# Side-chain choices for a minibinder against KhpA

The target was KhpA, an RNA-binding protein from Lactobacillaceae. Its site was a mostly helical surface, with nonpolar side chains bordered by polar and charged ones.

Target sequence: MKTDIQELIKAIILPLAEDKEQFSLVTKEQDDCLVYDVHVSTKDAGRIIGKQGRVAQAIRTIVYSQNHDNTKRIKLNIVPEEG

Starting minibinder, 75 residues: SISAAEAIKELYYDIKDRIEKYPLKSSKILLAFFINKRKIVKKKMKEEGATKELKKQLKYVKKMIELLEKAIANQ

In silico complex, binder last:
Amino acid sequence: MKTDIQELIKAIILPLAEDKEQFSLVTKEQDDCLVYDVHVSTKDAGRIIGKQGRVAQAIRTIVYSQNHDNTKRIKLNIVPEEG
Amino acid sequence: SISAAEAIKELYYDIKDRIEKYPLKSSKILLAFFINKRKIVKKKMKEEGATKELKKQLKYVKKMIELLEKAIANQ
Repeated sequence: MKTDIQELIKAIILPLAEDKEQFSLVTKEQDDCLVYDVHVSTKDAGRIIGKQGRVAQAIRTIVYSQNHDNTKRIKLNIVPEEG
Repeated sequence: SISAAEAIKELYYDIKDRIEKYPLKSSKILLAFFINKRKIVKKKMKEEGATKELKKQLKYVKKMIELLEKAIANQ
């Protein structure tokens, strides 16, 4: 069974969020790019990005490895919400 | 930027620290993903050789699978 990229992102990130009511995932297409915007509270964004962005980079590395098609690039953004 | 092996290692420890808070649905989705990743890494090792990078990827994919299987069994 192929893993849905959206479901993978949710499976990794949603449990890291303390304020789950502020969590949302918005997917949009821009030119050659599929953009996954993960909206979280400002406090959760710091935790998910991690020291020097290392956790977010690890998540990106894993998620980007699922793009075998190569017809479109994937971007994953962590978007802090003011609440 | 970090290697795929380092990314899996980083994620493994981050999830391990929070595994008791992971919902069953998330754990099952992640388990299916890493079981497939194990298959892909093993295939690459046969085709391209068992490099240091691929050996490390396999190590942490196996650790992740064990962690998730244990968490699911405890639910």

Binder helix 1 lay mainly against the target stretch from Arg54 to Ile62. The following loop covered target Pro15, and helix 2 ran past target Ala11 toward Leu8 and Gln66. All structures and binding changes here came from computational predictions, and none was measured. Each mutant was built on the running best, initially the starting design, and its replacements were carried forward only if it ranked higher.

## The rim of the interface

The Glu10→Lys + Lys21→Met mutant was predicted to engage the target about as strongly as the running best did. Binder Glu10 had rested against target Arg54 and Ala58, forming a salt bridge with the arginine. Lys10 kept only the packing against Arg54, while Met21, like the lysine before it, merely grazed target Pro15. The salt bridge therefore seemed dispensable, although a new contact between binder Tyr22 and target Leu16 may have offset its loss.

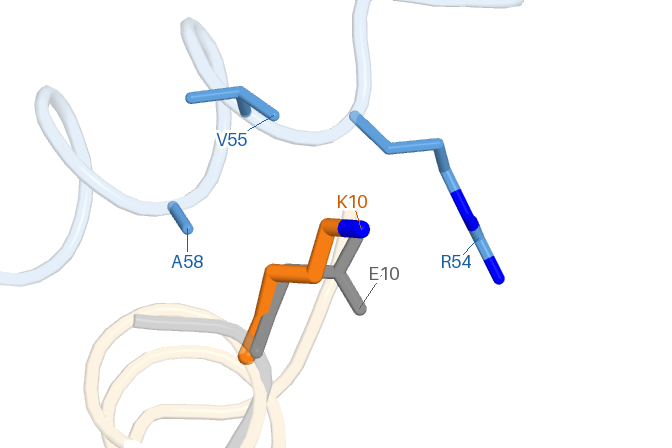
Glu10→Lys, with the old side chain in gray, the new one in orange, and target Arg54, Val55 and Ala58 in blue. Each close-up shows one of several predicted models, with close polar atoms joined by dashes; the text counts only contacts that most of the models share.

Engineered into the running best, Phe33→Tyr roughly preserved predicted binding. The ring still lay against target Leu8, Ile62 and Gln66, trading contact with Thr3 for a hydrogen bond to Ser65. Elsewhere, binder Glu10 stopped packing against target Arg54. There appeared to be room for a hydroxyl, but no net reward for it.

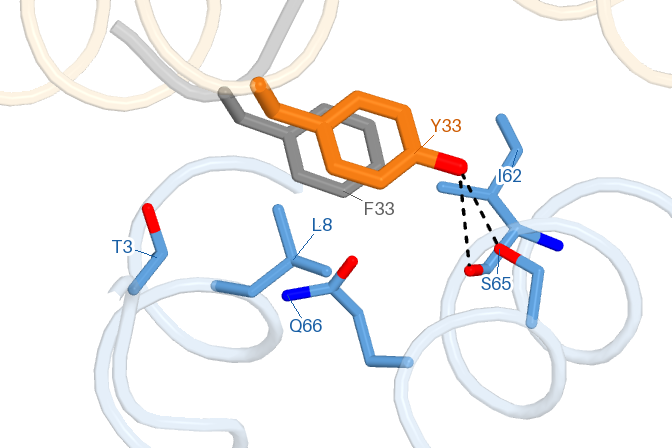
Phe33→Tyr among target Thr3, Leu8, Ile62, Ser65 and Gln66.

As for Lys21→Arg, it left computed affinity about where it was. The lysine had only brushed target Pro15, and the arginine found no lasting partner, although binder Asp14 gained contact with target Val55. Exchanging one positive side chain for another at the edge apparently mattered little.

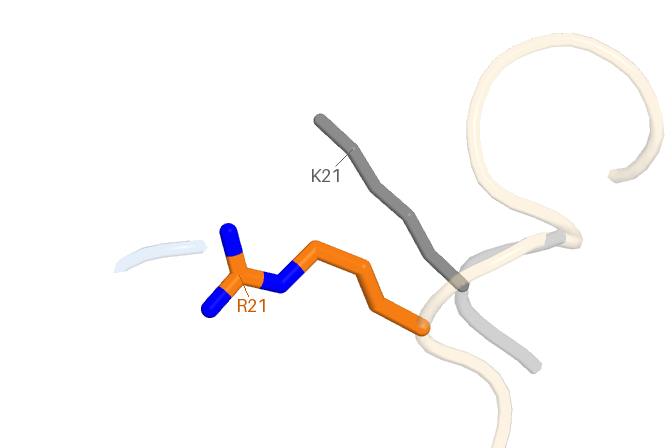
Lys21→Arg, with no target residue near enough to be drawn.

## The nonpolar center and its neighbors

Adding Pro23→Leu + Phe33→Leu was expected to make binding far weaker. Binder Pro23 had sat on target Pro15, and Phe33 had spanned target Leu8 and Ile62. The mutant could not be placed reliably, so its contacts were unknown. Losing proline's backbone restraint or the ring's broad surface could each have hurt, and the pair did not separate them.

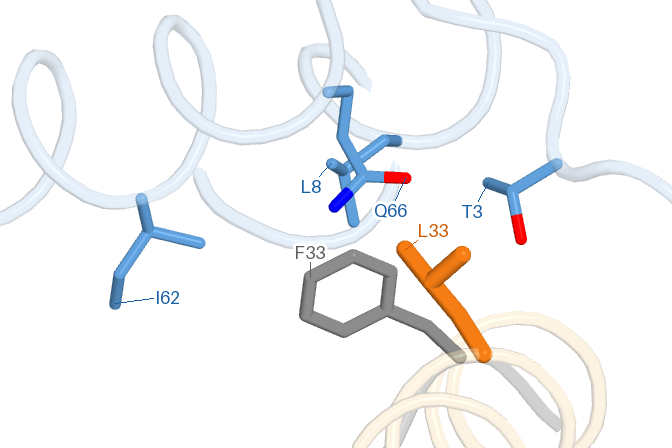
Phe33→Leu laid onto the earlier design's pose, beside target Thr3, Leu8, Ile62 and Gln66.

With Glu10→Met + Leu11→His, the binder was predicted to hold the target far less firmly. No trustworthy bound arrangement emerged here either. Since binder position 10 had already tolerated lysine, suspicion fell on His11, a polar ring replacing a leucine that had nestled against target Ile12 and Ile62. Burying polar atoms without partners is generally costly, though this replacement was not tested alone.

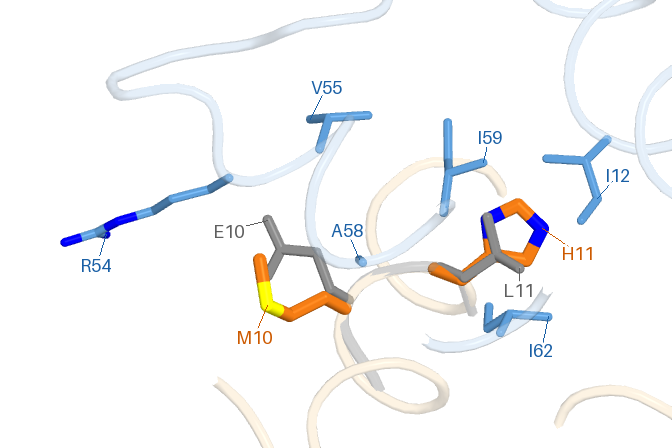
Glu10→Met + Leu11→His near target Ile12, Arg54, Ala58 and Ile62.

The Leu11→Val + Phe33→Asn mutant engaged the target less strongly in the prediction than the running best did. Binder Val11 touched target Ala58, Ile59 and Ile62 but no longer reached Ile12. Of the phenylalanine's target partners, the small, polar Asn33 retained only Leu8. Both positions had thus stopped bridging the two helical stretches of the site, a plausible reason for the decline.

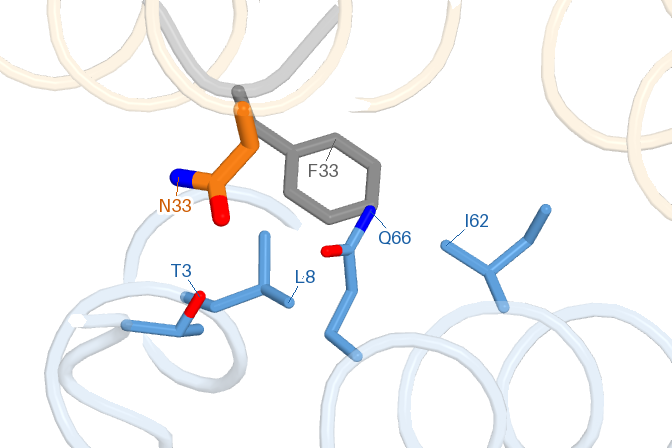
Phe33→Asn with target Thr3, Leu8, Ile62 and Gln66.

Built into the running best, Ile8→Tyr + Ile29→Asn left modelled binding essentially unchanged. Binder Tyr8 settled against target Ile62, which the isoleucine had scarcely reached. Meanwhile, Asn29 only skimmed target Glu7 and Ala11, giving up Ile29's closer fit on the alanine. A gain may have cancelled a loss, or neither position mattered much.

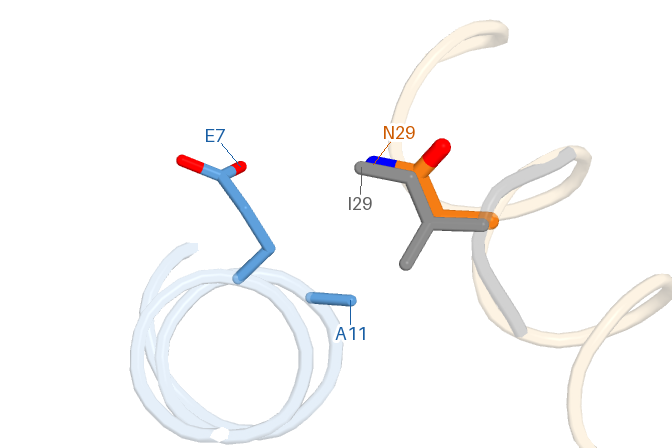
Ile29→Asn opposite target Glu7 and Ala11.

The pair Ala4→Gln + Pro23→Phe greatly weakened predicted affinity. Binder Ala4 had made only glancing contact with target Thr61, whereas Pro23 had rested on target Pro15. The mutant had no dependable placement to inspect. A second steep drop involving the proline suggested that the loop needed its compact, rigid ring, but Gln4 could not be cleared.

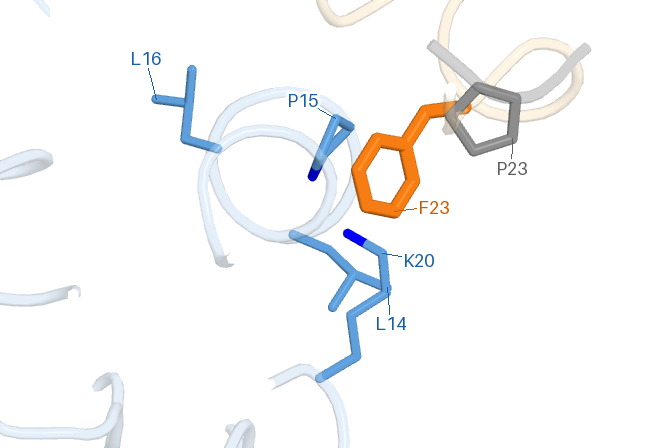
Pro23→Phe overlaid on the earlier design's pose, near target Leu14, Pro15, Leu16 and Lys20.

Introducing Ala7→Phe + Lys37→Leu was expected to make binding much weaker. Binder Ala7 had fitted against target Ala58 and Thr61, while Lys37 had hardly met target Ser65. Again the complex was too uncertain to interpret. A phenyl ring in a space suited to a methyl group could have pushed the helices apart, making Phe7 the likelier cause.

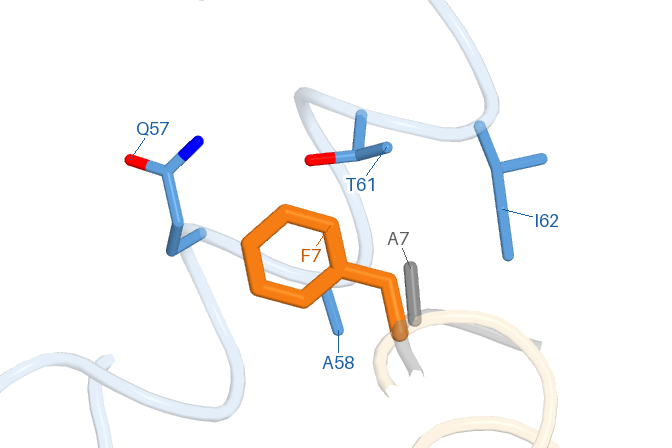
Ala7→Phe placed on the earlier design's pose, with target Gln57, Ala58, Thr61 and Ile62.

## Across from target Ala11 to Leu16

With Leu30→Ile, the binder held the target far more firmly in the model, and this mutant became the running best. Ile30 kept target Ala11 and also reached Ile12. Binder Tyr22 gained packing against target Ile12 and Leu16, and binder Lys37 formed a hydrogen bond to target Ser65. Moving the side chain's branch closer to the backbone apparently helped the surrounding interface seat better in this background.

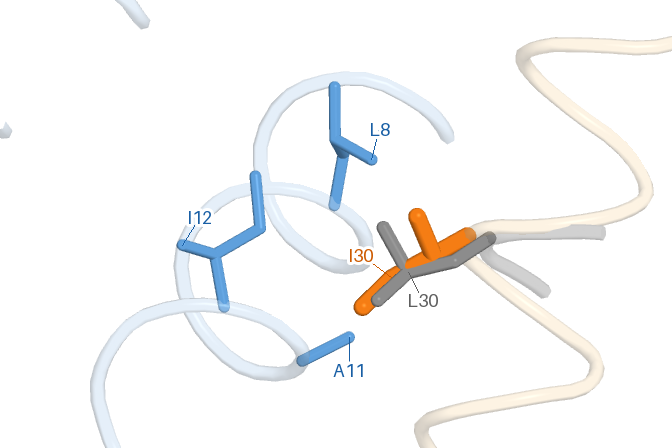
Leu30→Ile beside target Leu8, Ala11 and Ile12.

The Asp14→Val + Arg18→Asn mutant was predicted to engage the target more strongly than the running best did, and both replacements were kept. Where the aspartate had just brushed target Val55, Val14 lay against both Leu16 and Val55. Binder Asn18 maintained the arginine's contact with target Leu16, and binder Lys21 closed onto target Pro15, while binder Ile29 lost target Glu7. Replacing a carboxylate beside two nonpolar side chains made chemical sense, but the credit belonged to the pair.

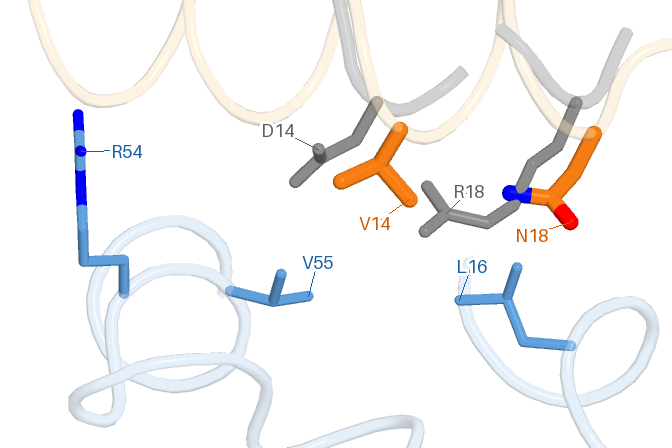
Asp14→Val + Arg18→Asn with target Leu16, Arg54 and Val55.

Engineered into this new running best, Tyr22→Val + Ile30→Val sharply loosened predicted binding. Binder Tyr22 had hydrogen-bonded to the backbone of target Ile12 while covering Ile12, Pro15 and Leu16. Val22 kept only Pro15, and the shortened Val30 kept target Ala11 but lost Ile12. Binder Lys21 also came away from target Pro15. Both valines seemed too short to cover this patch, and valine had no hydroxyl to supply the hydrogen bond.

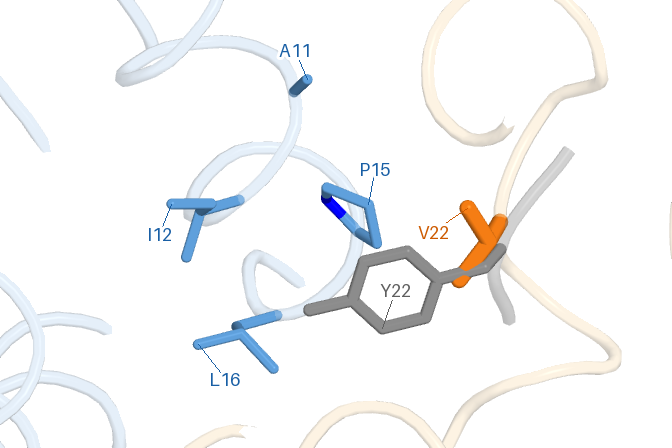
Tyr22→Val against target Ala11, Ile12, Pro15 and Leu16.

## Outer positions and the turn into helix 2

On its own, Glu66→Lys left computed affinity much as it was. This position on binder helix 3 made no consistent contact with the target before or after, which probably explained why even a charge reversal went unnoticed.

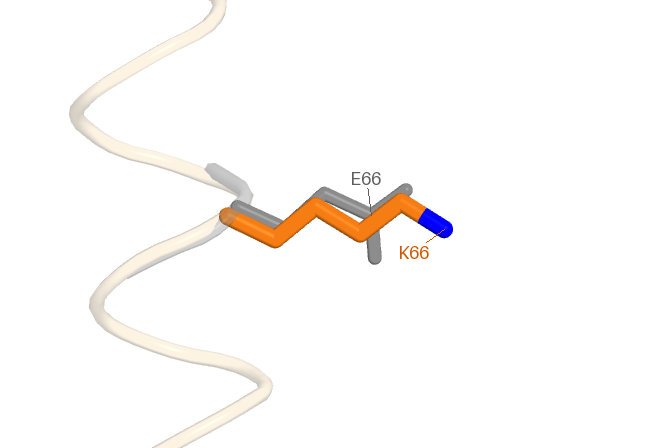
Glu66→Lys on the binder, with no target residue within drawing distance.

Adding Lys37→Thr was expected to make binding little different. In the running best, binder Lys37 was back to only grazing target Ser65, and the threonine leaned on target Gln66 instead. That contact on the polar border brought no evident advantage, so the lysine stayed.

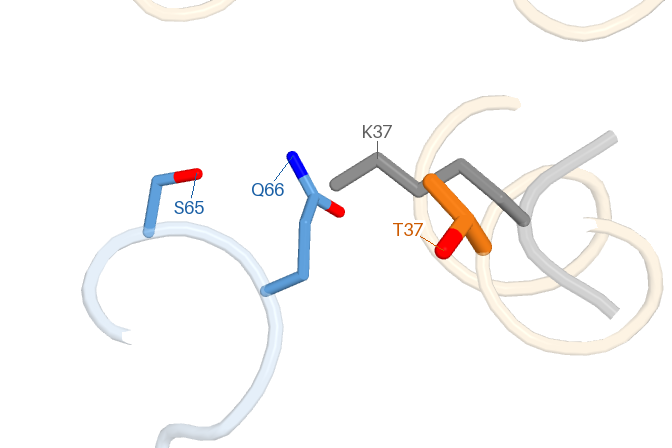
Lys37→Thr next to target Ser65 and Gln66.

With Pro23→Ile + Ser26→Val, the binder's modelled hold on the target was far less firm. Ile23 lost the proline's contact with target Pro15, although Val26 still met target Ala11. The losses spread: binder Ala7, Tyr22 and Ile30 parted from target Ile62, Leu16 and Ile12, respectively. An altered loop shape, extra bulk at position 26, or both may have shifted the binder on the site.

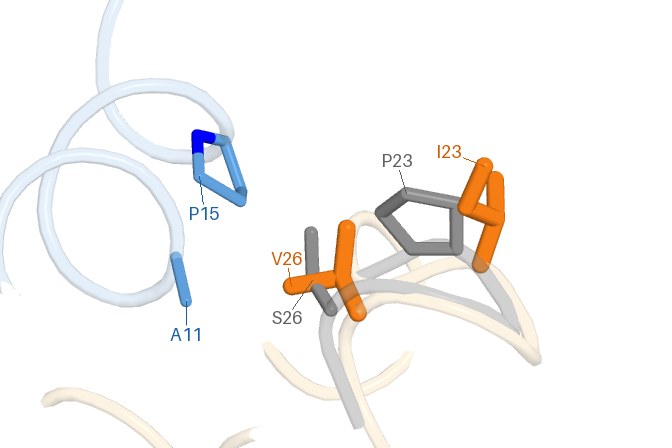
Pro23→Ile + Ser26→Val with target Ala11 and Pro15.

## Helix 1 along target Arg54 to Ile62

The Leu11→Ile mutant was computed to engage the target about as strongly as the running best did. Like valine earlier, isoleucine gave up target Ile12, kept Ile62 and picked up Ala58 and Ile59. That this shift was tolerated hinted that Asn33 had been the larger problem in Leu11→Val + Phe33→Asn, although valine is smaller and the background differed.

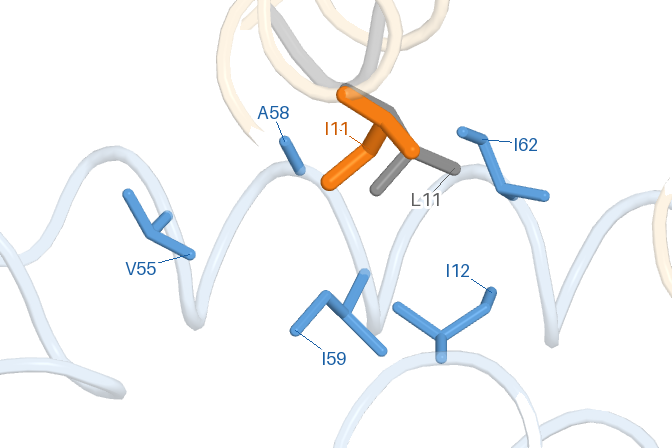
Leu11→Ile among target Ile12, Val55, Ala58, Ile59 and Ile62.

Placed in the running best, Glu10→Ile + Ile30→Leu tightened predicted binding, and both were carried forward. Binder Ile10 gave up the salt bridge but still lay against target Arg54 and Ala58, and it added Val55. Leu30, the starting residue, kept target Ala11 and lost Ile12. Because isoleucine had earlier been much better at position 30, the broader nonpolar contact of Ile10 was the likelier source of the gain. However, it was never tested alone, and the preference at position 30 could have changed with its surroundings.

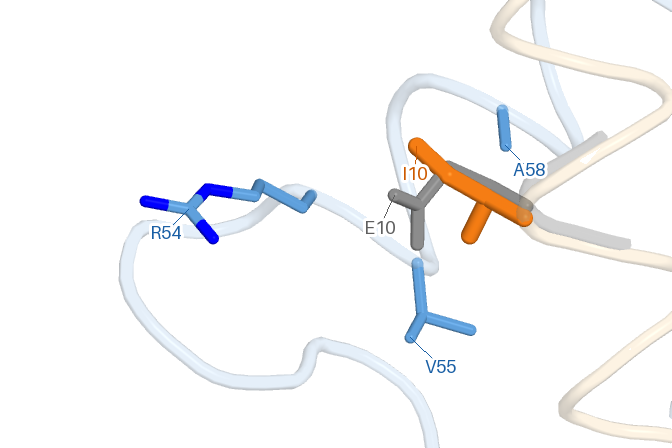
Glu10→Ile facing target Arg54, Val55 and Ala58.

As for Ala7→Trp + Val14→Trp, it weakened predicted affinity by a wide margin. Trp7 reached target Arg54 and Gln57 but lost Ile62, while Trp14 added target Ile59. Helix 2 also gained contacts with target Asp4, Glu7 and Ile12. Yet binder Ile2 came off target Gln57 and Ala58, and binder Ile10 lost target Val55. The bulky rings may have tilted helix 1 out of its close fit, at a cost the new contacts did not repay.

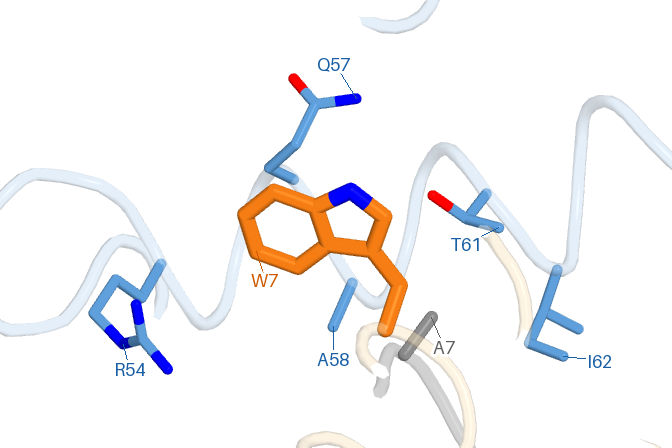
Ala7→Trp beside target Arg54, Gln57, Ala58, Thr61 and Ile62.

## The interface as a whole

The best design overall was the Glu10→Ile + Ile30→Leu mutant, which differed from the start by Glu10→Ile + Asp14→Val + Arg18→Asn. It ranked far above the starting design, with a confidently predicted interface.

Final sequence: SISAAEAIKILYYVIKDNIEKYPLKSSKILLAFFINKRKIVKKKMKEEGATKELKKQLKYVKKMIELLEKAIANQ

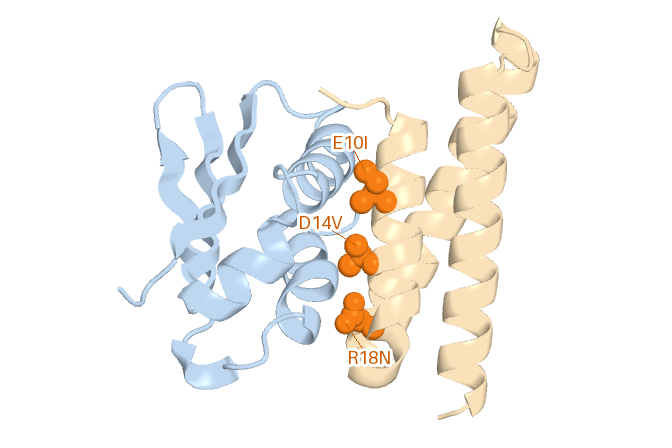
The whole final complex, with the target in pale blue, the binder in pale orange, and side chains that differ from the start as orange spheres.

The predictions favored a closely fitted nonpolar face on binder helix 1. That meant a small Ala7 against target Ala58, Thr61 and Ile62, and leucine or isoleucine at position 11. It also meant medium-sized Ile10 and Val14 around target Val55, though each arrived with another replacement, Val14 with Asn18.

In the binder's loop, they favored Tyr22, with its hydrogen bond to the backbone of target Ile12, and Pro23 on target Pro15. On helix 2, they favored phenylalanine or tyrosine at position 33, spanning target Leu8 and Ile62, and isoleucine or leucine at position 30. Isoleucine won the only direct comparison there, although the best design carried leucine. Binder positions 21, 37 and 66 tolerated the single replacements tried.

The things to avoid, all inferred from paired replacements, were large rings at binder position 7, histidine at 11, smaller nonaromatic residues at 22 or 33, and the loss of Pro23.